Antibody variants against a Rhizobiaceae thermonuclease family protein

The starting design is an antibody Fv that sits across a helix and neighbouring loops of its target, a thermonuclease family protein from Rhizobiaceae. Every structure and outcome here reflects a computed view of the interface, not a laboratory measurement.

Target sequence: MGLNQQSRTPAISGPFRKCGSVRHTCVVDGDTFWLDGVKIRIADIDTPEVSEPRCASEARLGARATDRLVSLLNGGAFDLEPLPDRDEDRYGRKLRIVVRNGRSIGDILVSEGLARTWSGRREPWC

Starting design: VH: EVQLVQSGAEVKKPGESLKISCKGSGYTFTISAVGWVRQMPGKGLEWMGLIWYYDLRTEYSPSFQGQVTISADKSITTAYLQWSSLKASDTAMYYCAREEFLKTEYRLSWGQGTLVTVSS VL: DIVMTQTPLSSPVTLGQPASISCRSSQSLVILDGSNLLSWLQQRPGQPPRLLIYEASNRASGVPDRFSGSGAGTDFTLKISRVEAEDVGVYYCMQDHQSPYTFGGGTKVEIK

The predicted pose of the binder on its target:
């Protein structure tokens, strides 16, 4: 819906909040959010699980990454950049890089220790 | 908010089985795990293991692996610690403790303790 | 297993004076975002343990500001700025950086 422009969507801003039962415009975890009913996977990073952590470290970092993504998405306008040759993952989530002022929002999470740069596969957090 | 209420004190003989409980109240749907901690008379704290409520996965300290069973019934927010055959050396205070991994906060709540006395 | 070593074993303190408790871990307790998975617990006589400090320096809800935690990596300190009668008890450090969780041996704080 809001993602129908070929190279640039209109500038996007909040309000975002953590998801409840209604999944429209809300954050699921540090690398996944809903925008206008569309589920988006932030393609350049991986963050710890919030629903099924395997250890205390993963549980703590996942909660923080989620809060931080809410804050970052609400911190100003951003764009969603598609990948060159892949629109969705195997679960039907749209693969996008979140960009503000030419910079990846995902890279901010990585610099803060709340995400890892995507390595091509999900690495363990424990 | 979150309160953990443990089952009452037990006086048992060696070889008997025992299952003690830890019931939570005031729970929200948060990621949490319930651990069990032993305190022998006059001694410090020893972590025995824990259980994650979301999938009932357990972890045990190597010292307690095979010695006790940790389980839970998440429909009533209750965790259990169970012995199949008690020993006199099991005489101790047993605490349950619940870790909650909230948005920007960590909580660790403790039950009141269950005194288990096993007469040799 | 991560070994947690507390000093001193006993800390007799004059009422209103400070107390300082040290905890050393055999391995770093740092996680990816730079925080340290080290907690401080208080056990008053006859009572269950109570969380005072989590992640080395954050006071738990309802804990008076006379309690403070500091340190990083393998060396941590709990300070009580002005010991009150209600602060008598045994204090433990705890790590949940990795399984099995482990505790320090405890420090008994008492009024002399």

Residues are numbered sequentially along each chain, not by an antibody convention. The light chain meets two arginines on the target helix: light-chain E55 and D96 form salt bridges with R60, while light-chain D33 and E55 pair with R64. Heavy-chain F101 and Y106 lie against the same helix, and heavy-chain I31, W52, Y54, D55 and R57 cover the target loop from S51 to C55. Each round is compared with the parent sequence, meaning the best design so far.

1. Q: What happens with light-chain L32G/S35L, both in CDR-L1?

A: The variant ranks far worse, and the starting design remains the parent sequence. Light-chain L32 rests against target G113 and W125, and light-chain S35 hydrogen-bonds to target R64. After the substitutions, the antibody cannot be placed reliably on the target. Glycine removes a nonpolar side chain and leucine removes a hydroxyl, so either or both could be responsible.

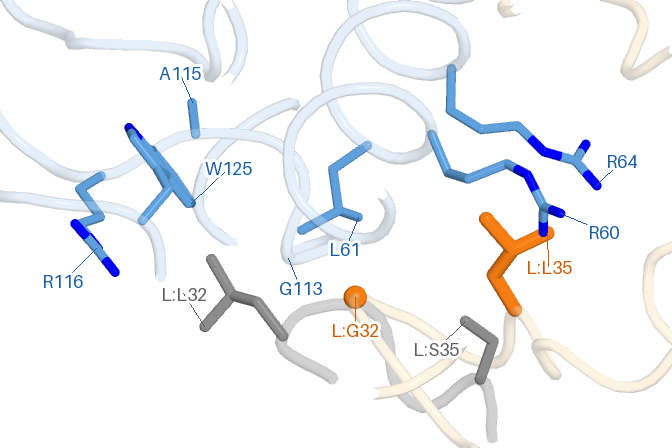
Light-chain L32G/S35L near target R64, G113 and W125, with old side chains in gray, new ones in orange and target residues in blue. Each close-up shows one of several predicted models, with close polar atoms joined by dashes; a bond that most other predictions lack is treated as absent in the text.

2. Q: How does light-chain S35T fare on its own?

A: It is expected to hurt greatly and is dropped. The serine hydrogen-bonds to target R64, whereas the threonine variant has no dependable modelled complex. Threonine keeps a hydroxyl, so that group alone seems insufficient. Since both threonine and leucine are bulkier than serine, limited room is a plausible explanation.

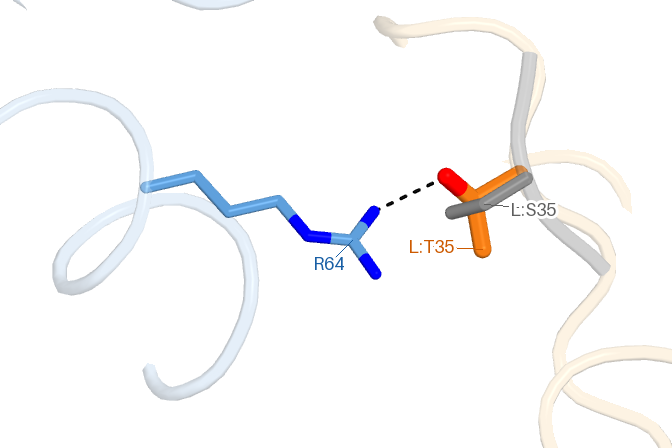
Light-chain S35T beside target R64.

3. Q: What does heavy-chain K103V, in CDR-H3, do?

A: The predicted effect is positive, and this variant becomes the parent sequence. The lysine lies against target K18, bringing two positive charges together. Valine instead touches target A63 and D67 on the helix, so relief of repulsion and new packing may both contribute. Elsewhere, heavy-chain Y54 gains a hydrogen bond to the backbone of target E52, and light-chain D96 gains contact with target A56.

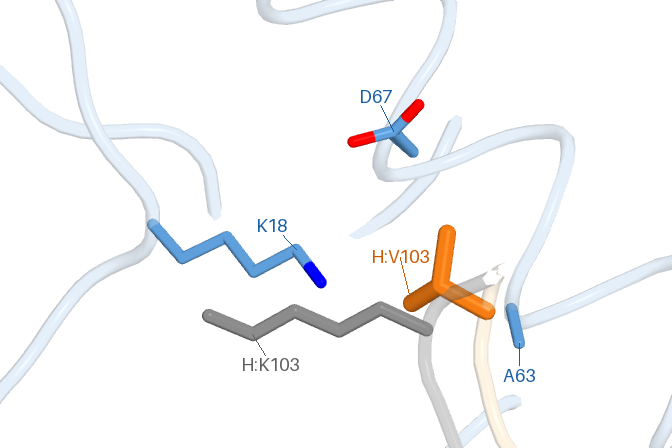
Heavy-chain K103V with target K18, A63 and D67.

4. Q: Where does light-chain Y101R, in CDR-L3, rank?

A: It ranks far worse than the parent sequence, so the tyrosine stays. That tyrosine only grazes target A56, yet with arginine no trustworthy arrangement of the complex emerges. So faint a contact does not explain the result, though added positive charge may be unwelcome against an arginine-bearing helix.

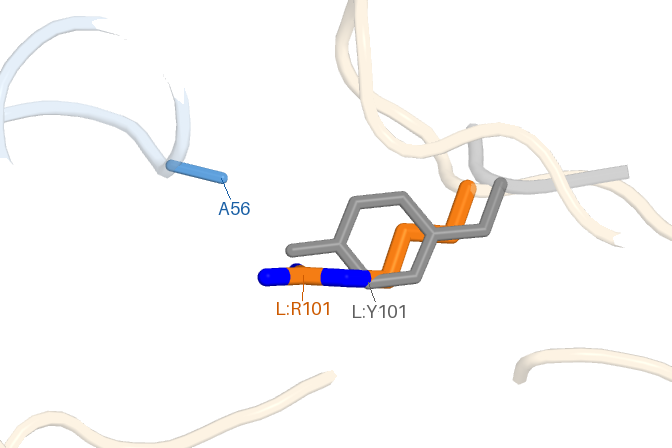
Light-chain Y101R beside target A56.

5. Q: What follows from light-chain D33H, in CDR-L1?

A: The result is a much poorer predicted binder and is set aside. The aspartate forms a salt bridge with target R64 and nestles against target L61 and G113. With histidine, the antibody's position becomes uncertain. A larger, mostly neutral ring probably cannot replace a compact carboxylate next to arginine.

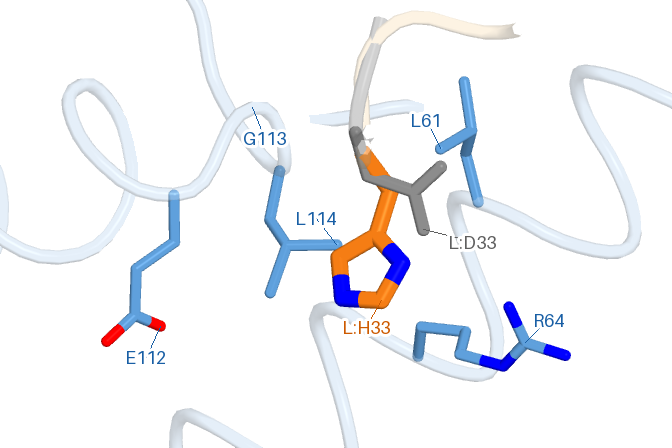
Light-chain D33H among target L61, R64 and G113.

6. Q: Does light-chain Y101W help or hurt?

A: It is expected to hurt, and the parent sequence is unchanged. The tyrosine's glancing touch on target A56 gives way to no consistent target contact, and heavy-chain Y54 loses its hydrogen bond to the backbone of target E52. The setback is smaller than with arginine, which suggests that an aromatic ring here may support the antibody's own loops, with tyrosine fitting better.

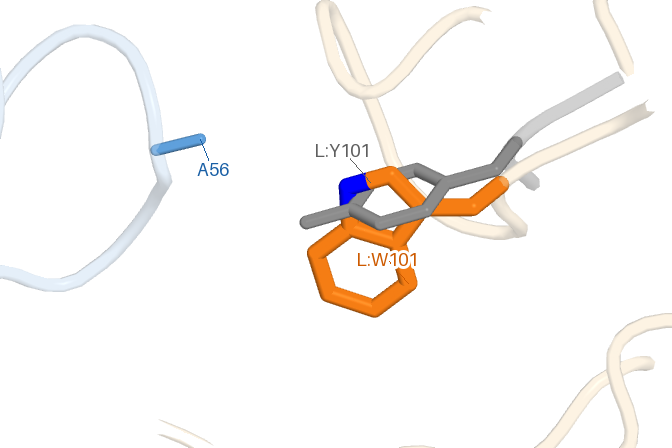
Light-chain Y101W next to target A56.

7. Q: What is the effect of light-chain L32S/D33Y, at adjacent CDR-L1 positions?

A: The predicted effect is strongly negative, and neither substitution is kept. In the parent sequence, light-chain L32 meets target G113 and W125, while light-chain D33 touches target L61 and G113 and pairs with R64. The variant yields no reliable placement. It gives up both a nonpolar side chain and a negative charge, and their shares of the loss cannot be separated.

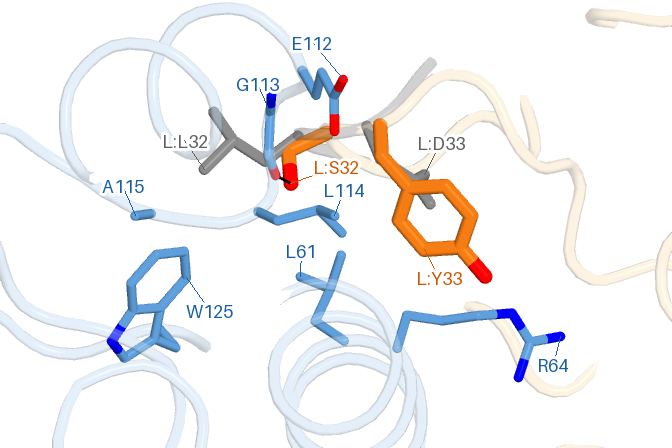
Light-chain L32S/D33Y with target L61, R64, G113 and W125.

8. Q: How does the charge reversal heavy-chain R57E, in CDR-H2, turn out?

A: It ranks worse, so the arginine is retained. Although close to the like charge of target R54, the arginine lies against that residue and hydrogen-bonds to its backbone. Glutamate hardly reaches it. Heavy-chain Y54 gains a hydrogen bond to target R54, and light-chain I31 and L37 pick up target S57 and A56 respectively, but these do not compensate. Reach and backbone bonding appear to matter more here than matching charges.

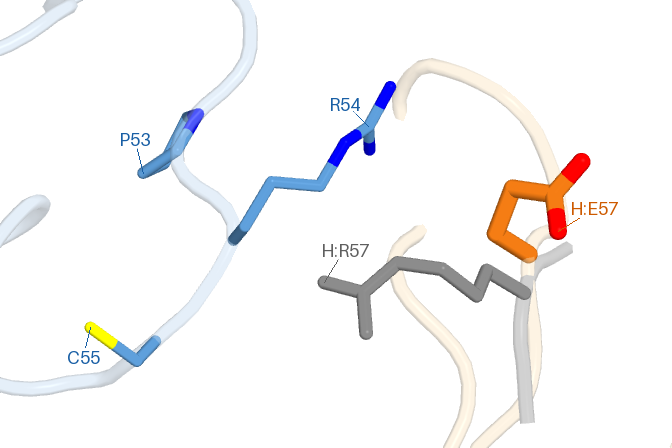
Heavy-chain R57E alongside target P53, R54 and C55.

9. Q: What about light-chain D33P/Y101N, spanning CDR-L1 and CDR-L3?

A: This pair ranks far worse and is discarded. It replaces the aspartate that pairs with target R64 and the tyrosine that brushes target A56, leaving a complex too uncertain to read contacts from. Proline removes the charge and may bend the loop, while asparagine removes an aromatic ring. Neither can be singled out.

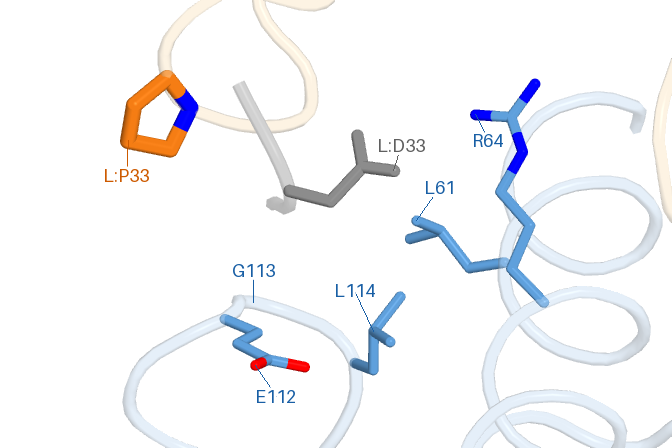
Light-chain D33P, overlaid on the parent sequence's pose, with target L61, R64 and G113.

10. Q: How does light-chain D33N compare with the parent sequence?

A: It is a far poorer predicted binder, and the aspartate stays. Asparagine is nearly the same size and can still form hydrogen bonds, but it cannot make the salt bridge to target R64. No convincing docked arrangement remains. This is the clearest indication that the position needs negative charge, an inference that also fits the histidine, tyrosine and proline variants.

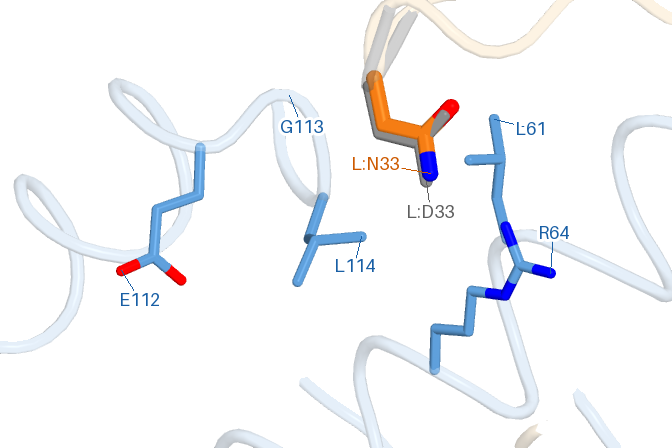
Light-chain D33N near target L61, R64 and G113.

11. Q: What happens with heavy-chain Y54G/light-chain E55D, in CDR-H2 and CDR-L2?

A: The pair is expected to help, and both substitutions enter the parent sequence. Heavy-chain Y54 lies against target E52 and P53 and hydrogen-bonds to their backbones, whereas glycine only skims target S51. Light-chain D55 keeps the salt bridges to target R60 and R64 with a shorter side chain. Separately, heavy-chain D55 now touches target E52, bringing like charges close. These contacts do not readily explain the gain. A more adaptable heavy-chain loop or a less mobile light-chain acid might contribute, but neither substitution is tested alone.

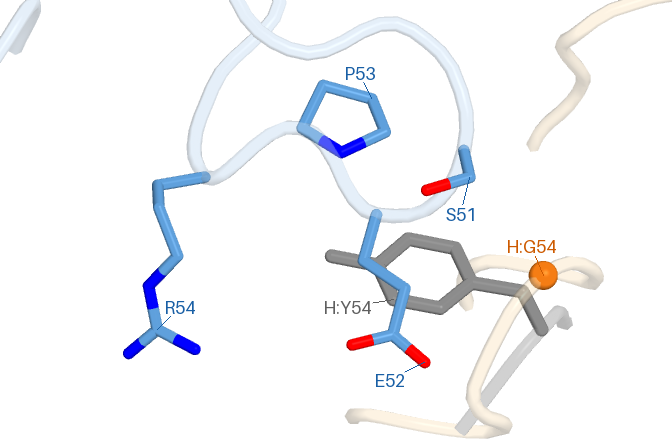
Heavy-chain Y54G with target S51, E52, P53 and R54.

12. Q: What does heavy-chain F101D, in CDR-H3, do?

A: It is expected to hurt severely and is not carried forward. The phenylalanine covers target A56, A59 and R60 along the helix, and with aspartate the antibody finds no well-defined seat. Even with an arginine nearby, an acid probably suits this alanine-lined patch much less than a broad nonpolar ring does.

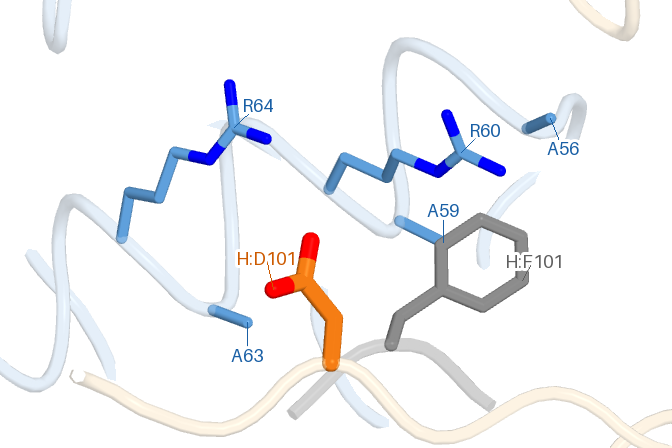
Heavy-chain F101D near target A56, A59 and R60.

13. Q: How does light-chain D33L/D55Q, in CDR-L1 and CDR-L2, fare?

A: The predicted effect is large and negative, so both aspartates remain. Light-chain D33 pairs with target R64, and light-chain D55 with target R60 and R64. With neutral replacements, the complex cannot be modelled with confidence. Loss of charge pairing is the likely cause, but other substitutions at light-chain 33 are very damaging alone, so the cost of D55Q itself is unknown.

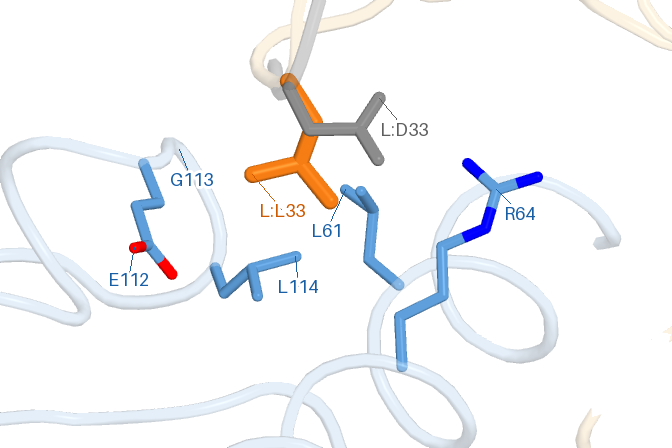
Light-chain D33L, superimposed on the parent sequence's pose, with target L61, R64 and G113.

14. Q: Where does heavy-chain V103A, in CDR-H3, rank?

A: It ranks better and becomes the parent sequence. Valine at this stage touches target D67, and alanine keeps that contact, so the contacts alone do not account for the improvement. The progression from lysine to valine to alanine suggests that a small, uncharged side chain fits most easily.

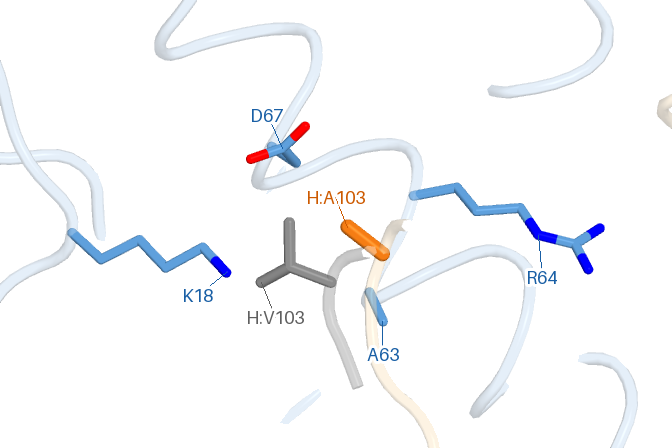
Heavy-chain V103A with target K18, A63, R64 and D67.

The best design overall carries heavy-chain Y54G/K103A and light-chain E55D. It is a far better predicted binder than the starting design, and its interface is modelled with confidence.

Final design: VH: EVQLVQSGAEVKKPGESLKISCKGSGYTFTISAVGWVRQMPGKGLEWMGLIWYGDLRTEYSPSFQGQVTISADKSITTAYLQWSSLKASDTAMYYCAREEFLATEYRLSWGQGTLVTVSS VL: DIVMTQTPLSSPVTLGQPASISCRSSQSLVILDGSNLLSWLQQRPGQPPRLLIYDASNRASGVPDRFSGSGAGTDFTLKISRVEAEDVGVYYCMQDHQSPYTFGGGTKVEIK

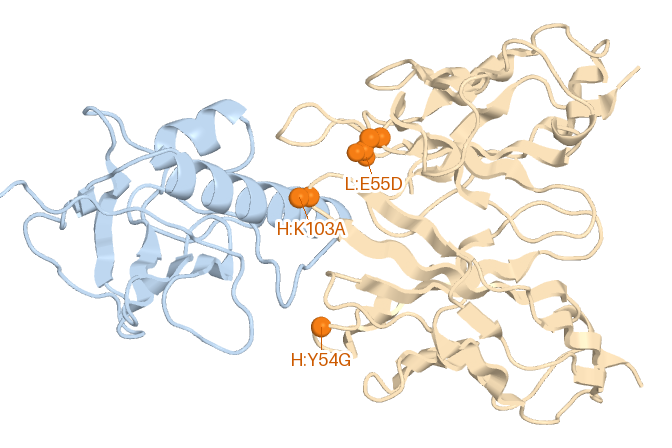
The whole final complex, with the target in pale blue, the binder in pale orange and side chains that differ from the start as orange spheres.

Against this target, the predictions favor acids around R60 and R64, supplied by light-chain D33, D55 and D96, with the firmest evidence for D33. They also favor a small hydroxyl side chain, light-chain S35, beside target R64, and an aromatic ring, heavy-chain F101, over target A56 and A59. Light-chain I31, L32 and L37 and heavy-chain I31, W52 and Y106 provide the surrounding packing, though none is varied alone.

At target R54, the predictions prefer the long, backbone-bonding heavy-chain R57 to glutamate. They favor a small neutral residue at heavy-chain 103, tyrosine at light-chain 101, and heavy-chain G54 together with light-chain D55. The changes they warn against are neutralizing light-chain D33, enlarging light-chain S35, putting charge at position 101 of either chain, and placing a lysine against target K18.